Interviewer: What is the target?

Designer: A bacterial BON domain-containing protein. The binder is a nanobody aimed at a patch formed mostly by helices and loops. Every structure here is predicted, and the effect of each change is inferred from the modelled interface rather than measured.

Interviewer: The target sequence is: MKGKLEIKVEGILDIKWQDWFDGMAISYERDNTVLVGTVSDESHLHGILNRIRDLNLKLISVNPHEEN

The starting nanobody, numbered sequentially rather than by an antibody scheme, is: QLQLVESGGGLVQAGGSLRLSCTASGRLGLAGWFRQGPGKEREFVASIIWSAGRTYYADSVKGRFTISRDNAKNTLYLQMNSLKSEDTAVYYCAKASPGRYSSPSNGGYDVDVWGKGTRVTVSS

Computed backbone of the complex, before any changes:
Amino acid sequence: MKGKLEIKVEGILDIKWQDWFDGMAISYERDNTVLVGTVSDESHLHGILNRIRDLNLKLISVNPHEEN
Amino acid sequence: QLQLVESGGGLVQAGGSLRLSCTASGRLGLAGWFRQGPGKEREFVASIIWSAGRTYYADSVKGRFTISRDNAKNTLYLQMNSLKSEDTAVYYCAKASPGRYSSPSNGGYDVDVWGKGTRVTVSS
């Protein structure tokens, strides 16, 4: 999967965790964190999902990011 | 059910060193050490992201304490050097996740599983 994605995880992550997520920016939606960024290939996406798992976080969704 | 067992606590003179161990029965991911001194709330000491070995420390212990892990033994360590009387506490191993509004070095982690604790007493 390639392109700009929104990856939502449960909870509010302090901005200082952003550098853990390799090229993804932290934003917020209600009481959740949304990682937003461009994913170059499937290996890159898998790496970001592994970083979510490494922090024992709960993944909510992975969706295309559409700028409207 | 994940179990965490700490060991290595004891009585030590100020300026001395002590190494704590925590053996886990399963995967930790983000893990750390917390402590509770007499009459105080439990506070963050150090954390490690298991896969990368990236570490974070509370300001009060930075430069004196070192968190590490051993994959083969599935064991988390806390090396404590230059110990002070204010380091006297029960130390807890924990499996954690970033809590609401937590930063990597501020504490505020949500703790999924606590260890039983090991007591460290630093005498003057």

How do they meet?

Designer: The target offers a hydrophobic surface of L13, W17, W20, L55 and L57, bordered by polar residues. In the binder's first loop, R27 pairs with target D54, while L28 and L30 make backbone hydrogen bonds to target N56. In its second, I49 lies against target W20 and L55, and R54 pairs with target D19. Its third loop sets P98 among target L13, W17, L55 and L57.

Interviewer: How would you characterise the impact of I49→M with S102→R?

Designer: The predicted bound state is destabilised, so the starting design remains the current lead. Methionine keeps the contacts with target W20 and L55 and reaches R51. Arginine, however, gives up a backbone hydrogen bond to target W17 and only grazes D31. Either change could be responsible.

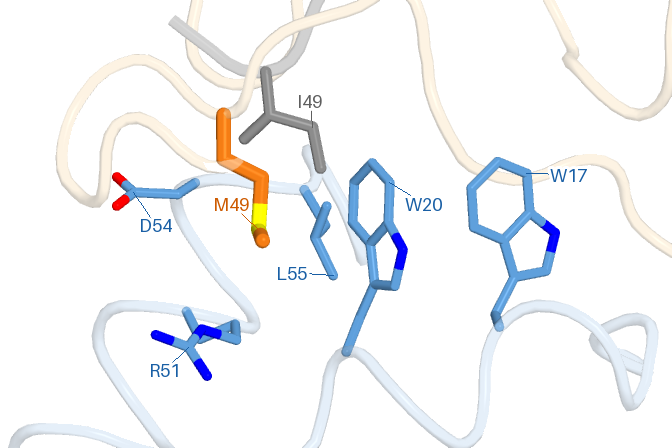
I49→M near target W20, R51 and L55, with the old side chain gray, the new one orange and target residues blue. Each close-up shows one of several predicted models, with close polar atoms joined by dashes; only those that persist from model to model count as bonds in the text.

Interviewer: Is complex formation favoured or disfavoured by S97→T with R100→A?

Designer: Favoured in the prediction, and both are carried forward. Alanine loses arginine's salt bridge to target D31 and most of its contact with I12, while threonine eases off target N56. Elsewhere, binder L30 gains contact with target W17. The loops may settle better without the long arginine, but the local contacts don't explain the gain.

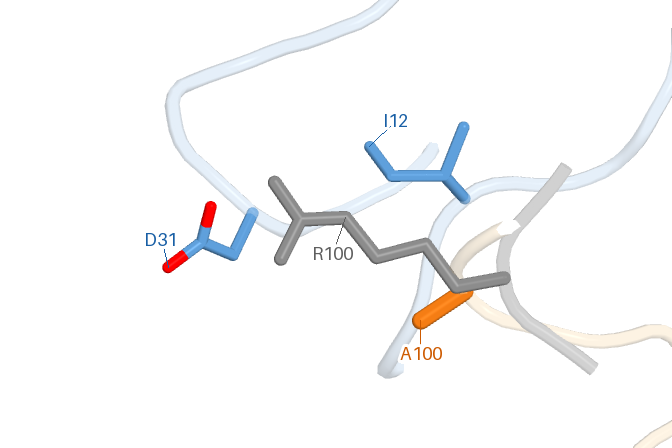
R100→A beside target I12 and D31.

Interviewer: Does G99→I reduce predicted binding?

Designer: No, predicted binding increases, and I99 joins the current lead. Glycine only brushes target I12, whereas isoleucine rests against both G11 and I12. The likely benefit is a nonpolar side chain covering a stretch of target loop that glycine leaves exposed.

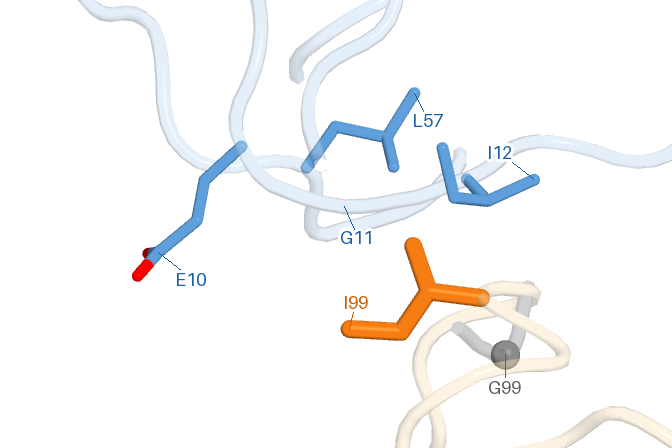
G99→I beside target G11 and I12.

Interviewer: True or false: R27→S, L30→R and D112→Q together would boost modelled affinity.

Designer: False; modelled affinity falls sharply, and no reliable pose emerges. Serine cannot reproduce R27's salt bridge to target D54, and arginine brings a charge where L30 meets target W17 and L55. Both seem costly, while D112 only skims target N56, but their effects can't be separated.

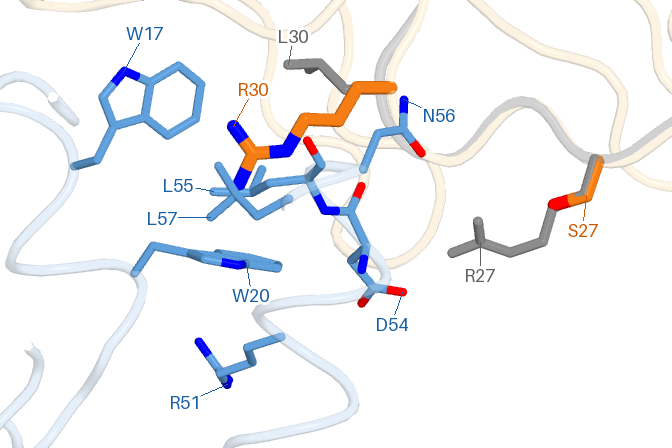
L30→R and R27→S, laid onto the earlier design's pose, near target W17, D54 and L55.

Interviewer: Can L28→H with G29→R be regarded as beneficial?

Designer: No, the pair is predicted to be detrimental. Position 28 loses its backbone hydrogen bond to target N56. The new arginine lies against target R53, D54 and N56, bringing like charges together, and binder R27 loses its hold on R53. It may be displacing its neighbour.

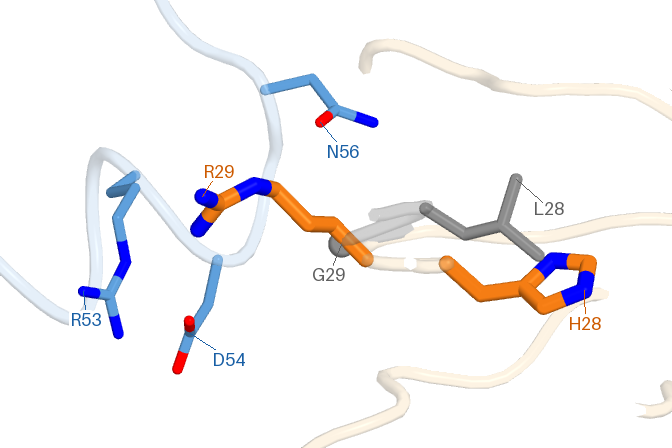
G29→R and L28→H near target R53, D54 and N56.

Interviewer: Does L28→Y with G29→Y raise, lower or preserve computed binding?

Designer: It lowers computed binding greatly. Y29 leans on target N56, but again position 28 loses its hydrogen bond and binder R27 leaves target R53. With no charge added this time, bulk or altered backbone shape is the more plausible common cause.

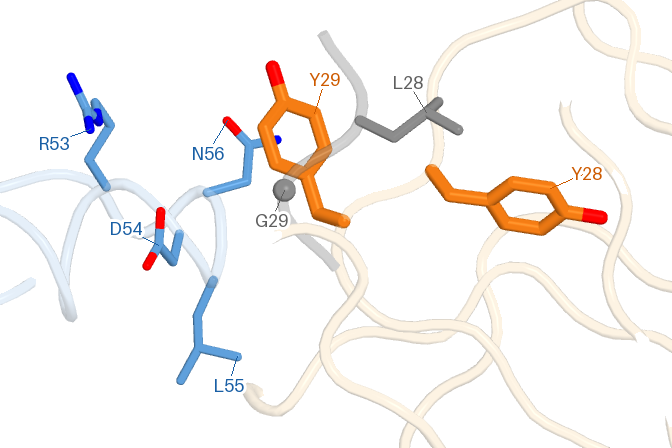
G29→Y and L28→Y near target R53, D54 and N56.

Interviewer: What do A31→V and A96→V do to the bound state?

Designer: It is predicted to be essentially unaltered, so the current lead stays. Neither residue at 31 steadily touches the target. Position 96 bonds to target N56 through its backbone, which valine can do just as alanine does.

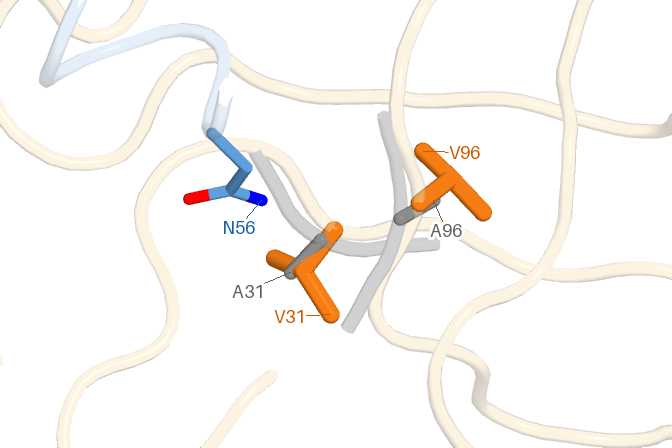
A96→V and A31→V with target N56.

Interviewer: Do G29→A and P98→L favour or disfavour the complex?

Designer: They strongly disfavour it in the prediction, leaving the binder's placement uncertain. Proline's compact ring fits against target L13, W17 and L55 and restrains the binder's loop. Leucine may supply neither that shape nor that rigidity, although losing the glycine could also matter.

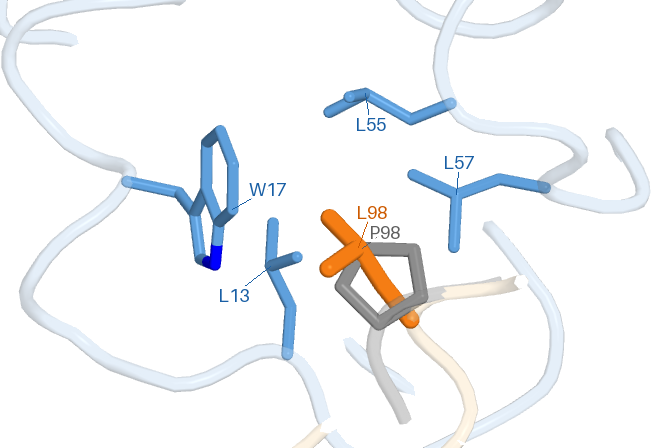
P98→L among target L13, W17, L55 and L57.

Interviewer: Is A52→W expected to reduce binding?

Designer: Yes, it reduces predicted binding. Tryptophan keeps alanine's contact with target W20, reaches R51 and adds a hydrogen bond to D54. Those contacts don't explain the decline, and they show that touching more of the target need not improve a design.

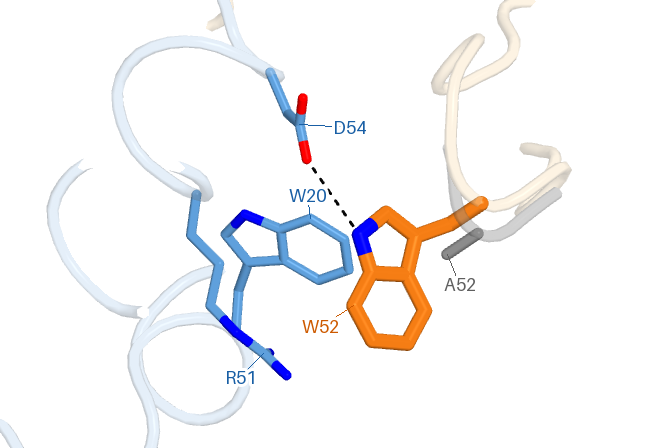
A52→W near target W20, R51 and D54.

Interviewer: True or false: G29→M, I49→L and A96→K would raise computed affinity.

Designer: False; computed affinity drops steeply, with no dependable pose to inspect. Methionine and lysine add long side chains near target N56, and leucine changes the branching against target W17, W20 and L55. Any of them might spoil the fit.

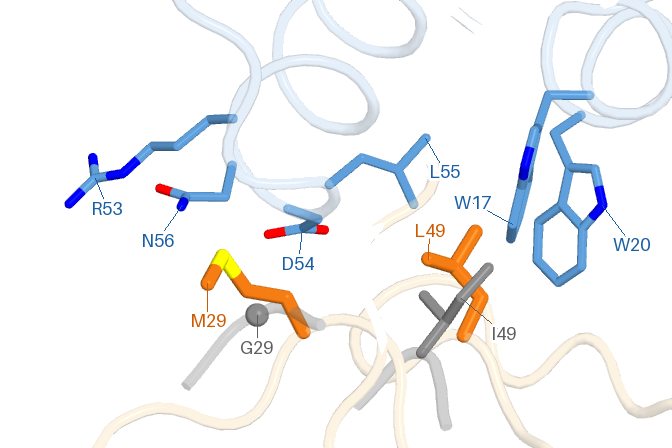
I49→L and G29→M near target W17, W20, L55 and N56.

Interviewer: Would R54→I with I99→W be beneficial for engaging the target?

Designer: No, it is modelled as detrimental. Binder R54's salt bridge to target D19 disappears, leaving an isoleucine that hardly reaches target W20. Tryptophan covers target G11 and I12, as I99 already does. The lost charge pair is a plausible cost, though it isn't isolated.

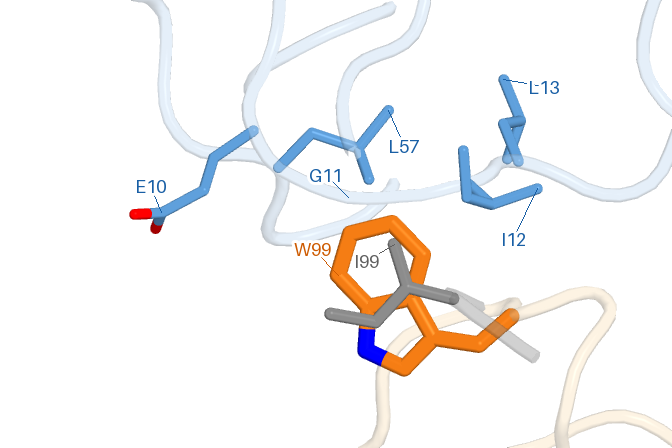
I99→W beside target G11 and I12.

Interviewer: Indicate whether L30→F with A100→S raises, lowers or preserves predicted binding.

Designer: Predicted binding is roughly preserved, and neither change is kept. Phenylalanine covers target W17 and L55 as leucine does, with the backbone bonds to D54 and N56 intact. Serine retains the backbone bond that A100 makes to target I12 in the current lead. Both positions seem to allow some latitude.

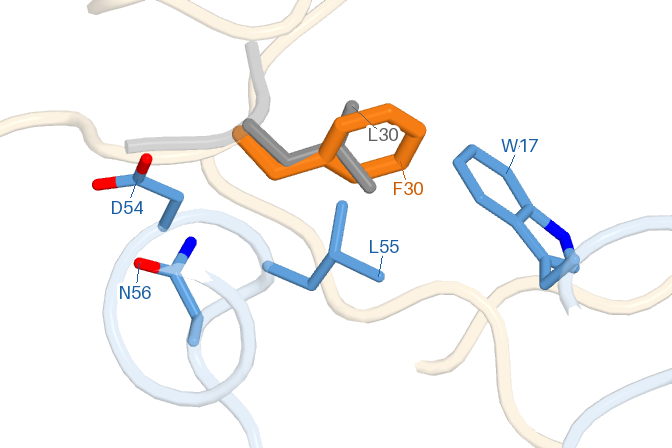
L30→F near target W17, D54, L55 and N56.

Interviewer: How does I99→L affect the bound state?

Designer: Its modelled stability is about the same, so isoleucine stays. Leucine keeps the contact with target G11 but not I12, while binder A100 gains one with target D14. Either aliphatic side chain appears adequate.

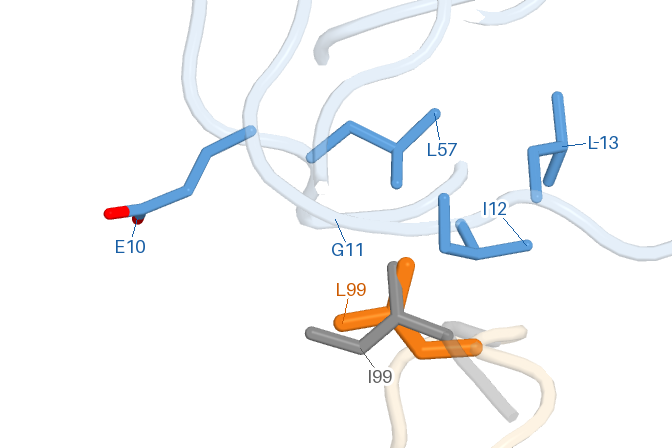
I99→L beside target G11 and I12.

Interviewer: Is complex formation favoured or disfavoured by A96→V, Y101→S and N106→T?

Designer: Favoured, by prediction, and all three enter the current lead. Valine keeps the backbone bond to target N56, serine drops tyrosine's faint contacts with target I12 and D31, and position 106 has no steady contact either way. None of this explains the gain. A96→V appears in an earlier neutral pair, which hints at the other changes without proving their role.

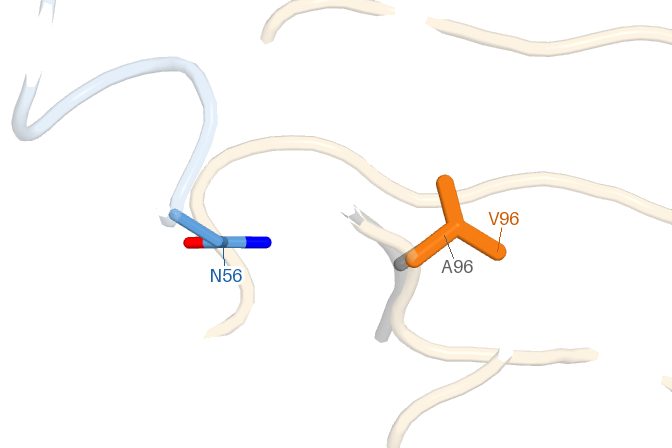
A96→V beside target N56.

Interviewer: Does G29→E with I49→V reduce modelled binding?

Designer: Yes, modelled binding is much weaker. Valine still meets target W17, W20 and L55. Glutamate presses on target N56, and binder R27 again loses its contacts with target R53. That recurrence casts suspicion on position 29.

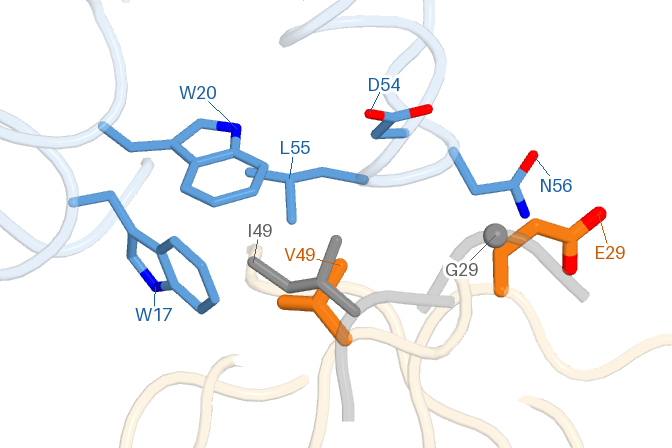
I49→V and G29→E near target W17, W20, L55 and N56.

Interviewer: True or false: G29→K with R54→H would boost expected affinity.

Designer: False; expected affinity goes far down. Lysine settles against target N56, while binder R27 loses both its hydrogen bond to target R53 and its salt bridge to target D54. Histidine trades the salt bridge with target D19 for contact with W20. New hydrogen bonds from binder T97 and D112 to target N56 apparently don't compensate.

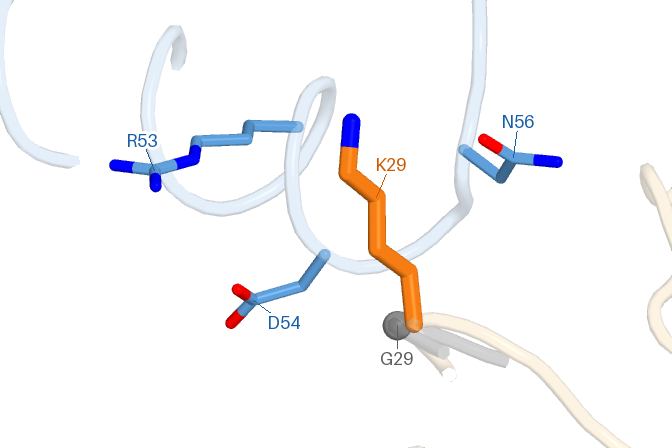
G29→K near target R53, D54 and N56.

Interviewer: Which design comes out best overall?

Designer: The one carrying A96→V, S97→T, G99→I, R100→A, Y101→S and N106→T. Its interface is confidently modelled, and it is predicted to bind far better than the start.

Its sequence is: QLQLVESGGGLVQAGGSLRLSCTASGRLGLAGWFRQGPGKEREFVASIIWSAGRTYYADSVKGRFTISRDNAKNTLYLQMNSLKSEDTAVYYCAKVTPIASSSPSTGGYDVDVWGKGTRVTVSS

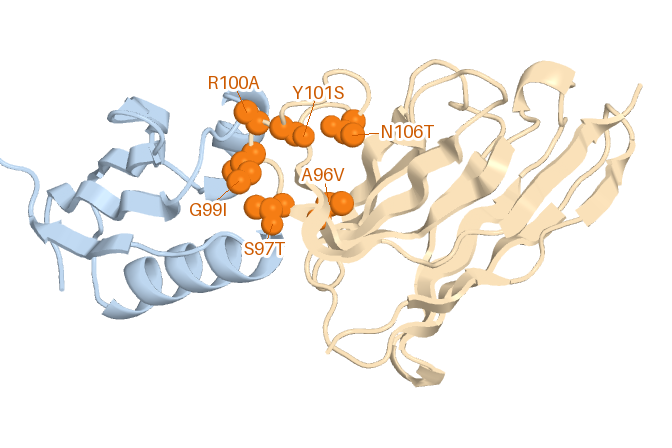
The whole final complex, with the target pale blue, the binder pale orange and side chains that differ from the start as orange spheres.

Interviewer: What does this target want from a binder?

Designer: The predictions favour nonpolar cover for target L13, W17, W20, L55 and L57, supplied by binder L30, I49, A52 and P98, with Y56 and Y109 against W17. Phenylalanine also seems acceptable at 30. The clearest single gain is isoleucine at 99 beside target G11 and I12, and leucine does about as well.

Around that core, they favour arginines at binder 27 and 54, paired with target D54 and D19 respectively. Binder positions 28, 30 and 96 hold target N56 through backbone hydrogen bonds, and a small residue at 100 bonds to the backbone of target I12.

They argue against tryptophan at binder 52 and, less directly, against a charge at 30, replacing P98 or giving up either of those salt bridges. They also favour keeping glycine at 29. Every trial replacing it fares worse, always alongside other changes, and wherever a pose survives, binder R27 loses its hydrogen bond to target R53.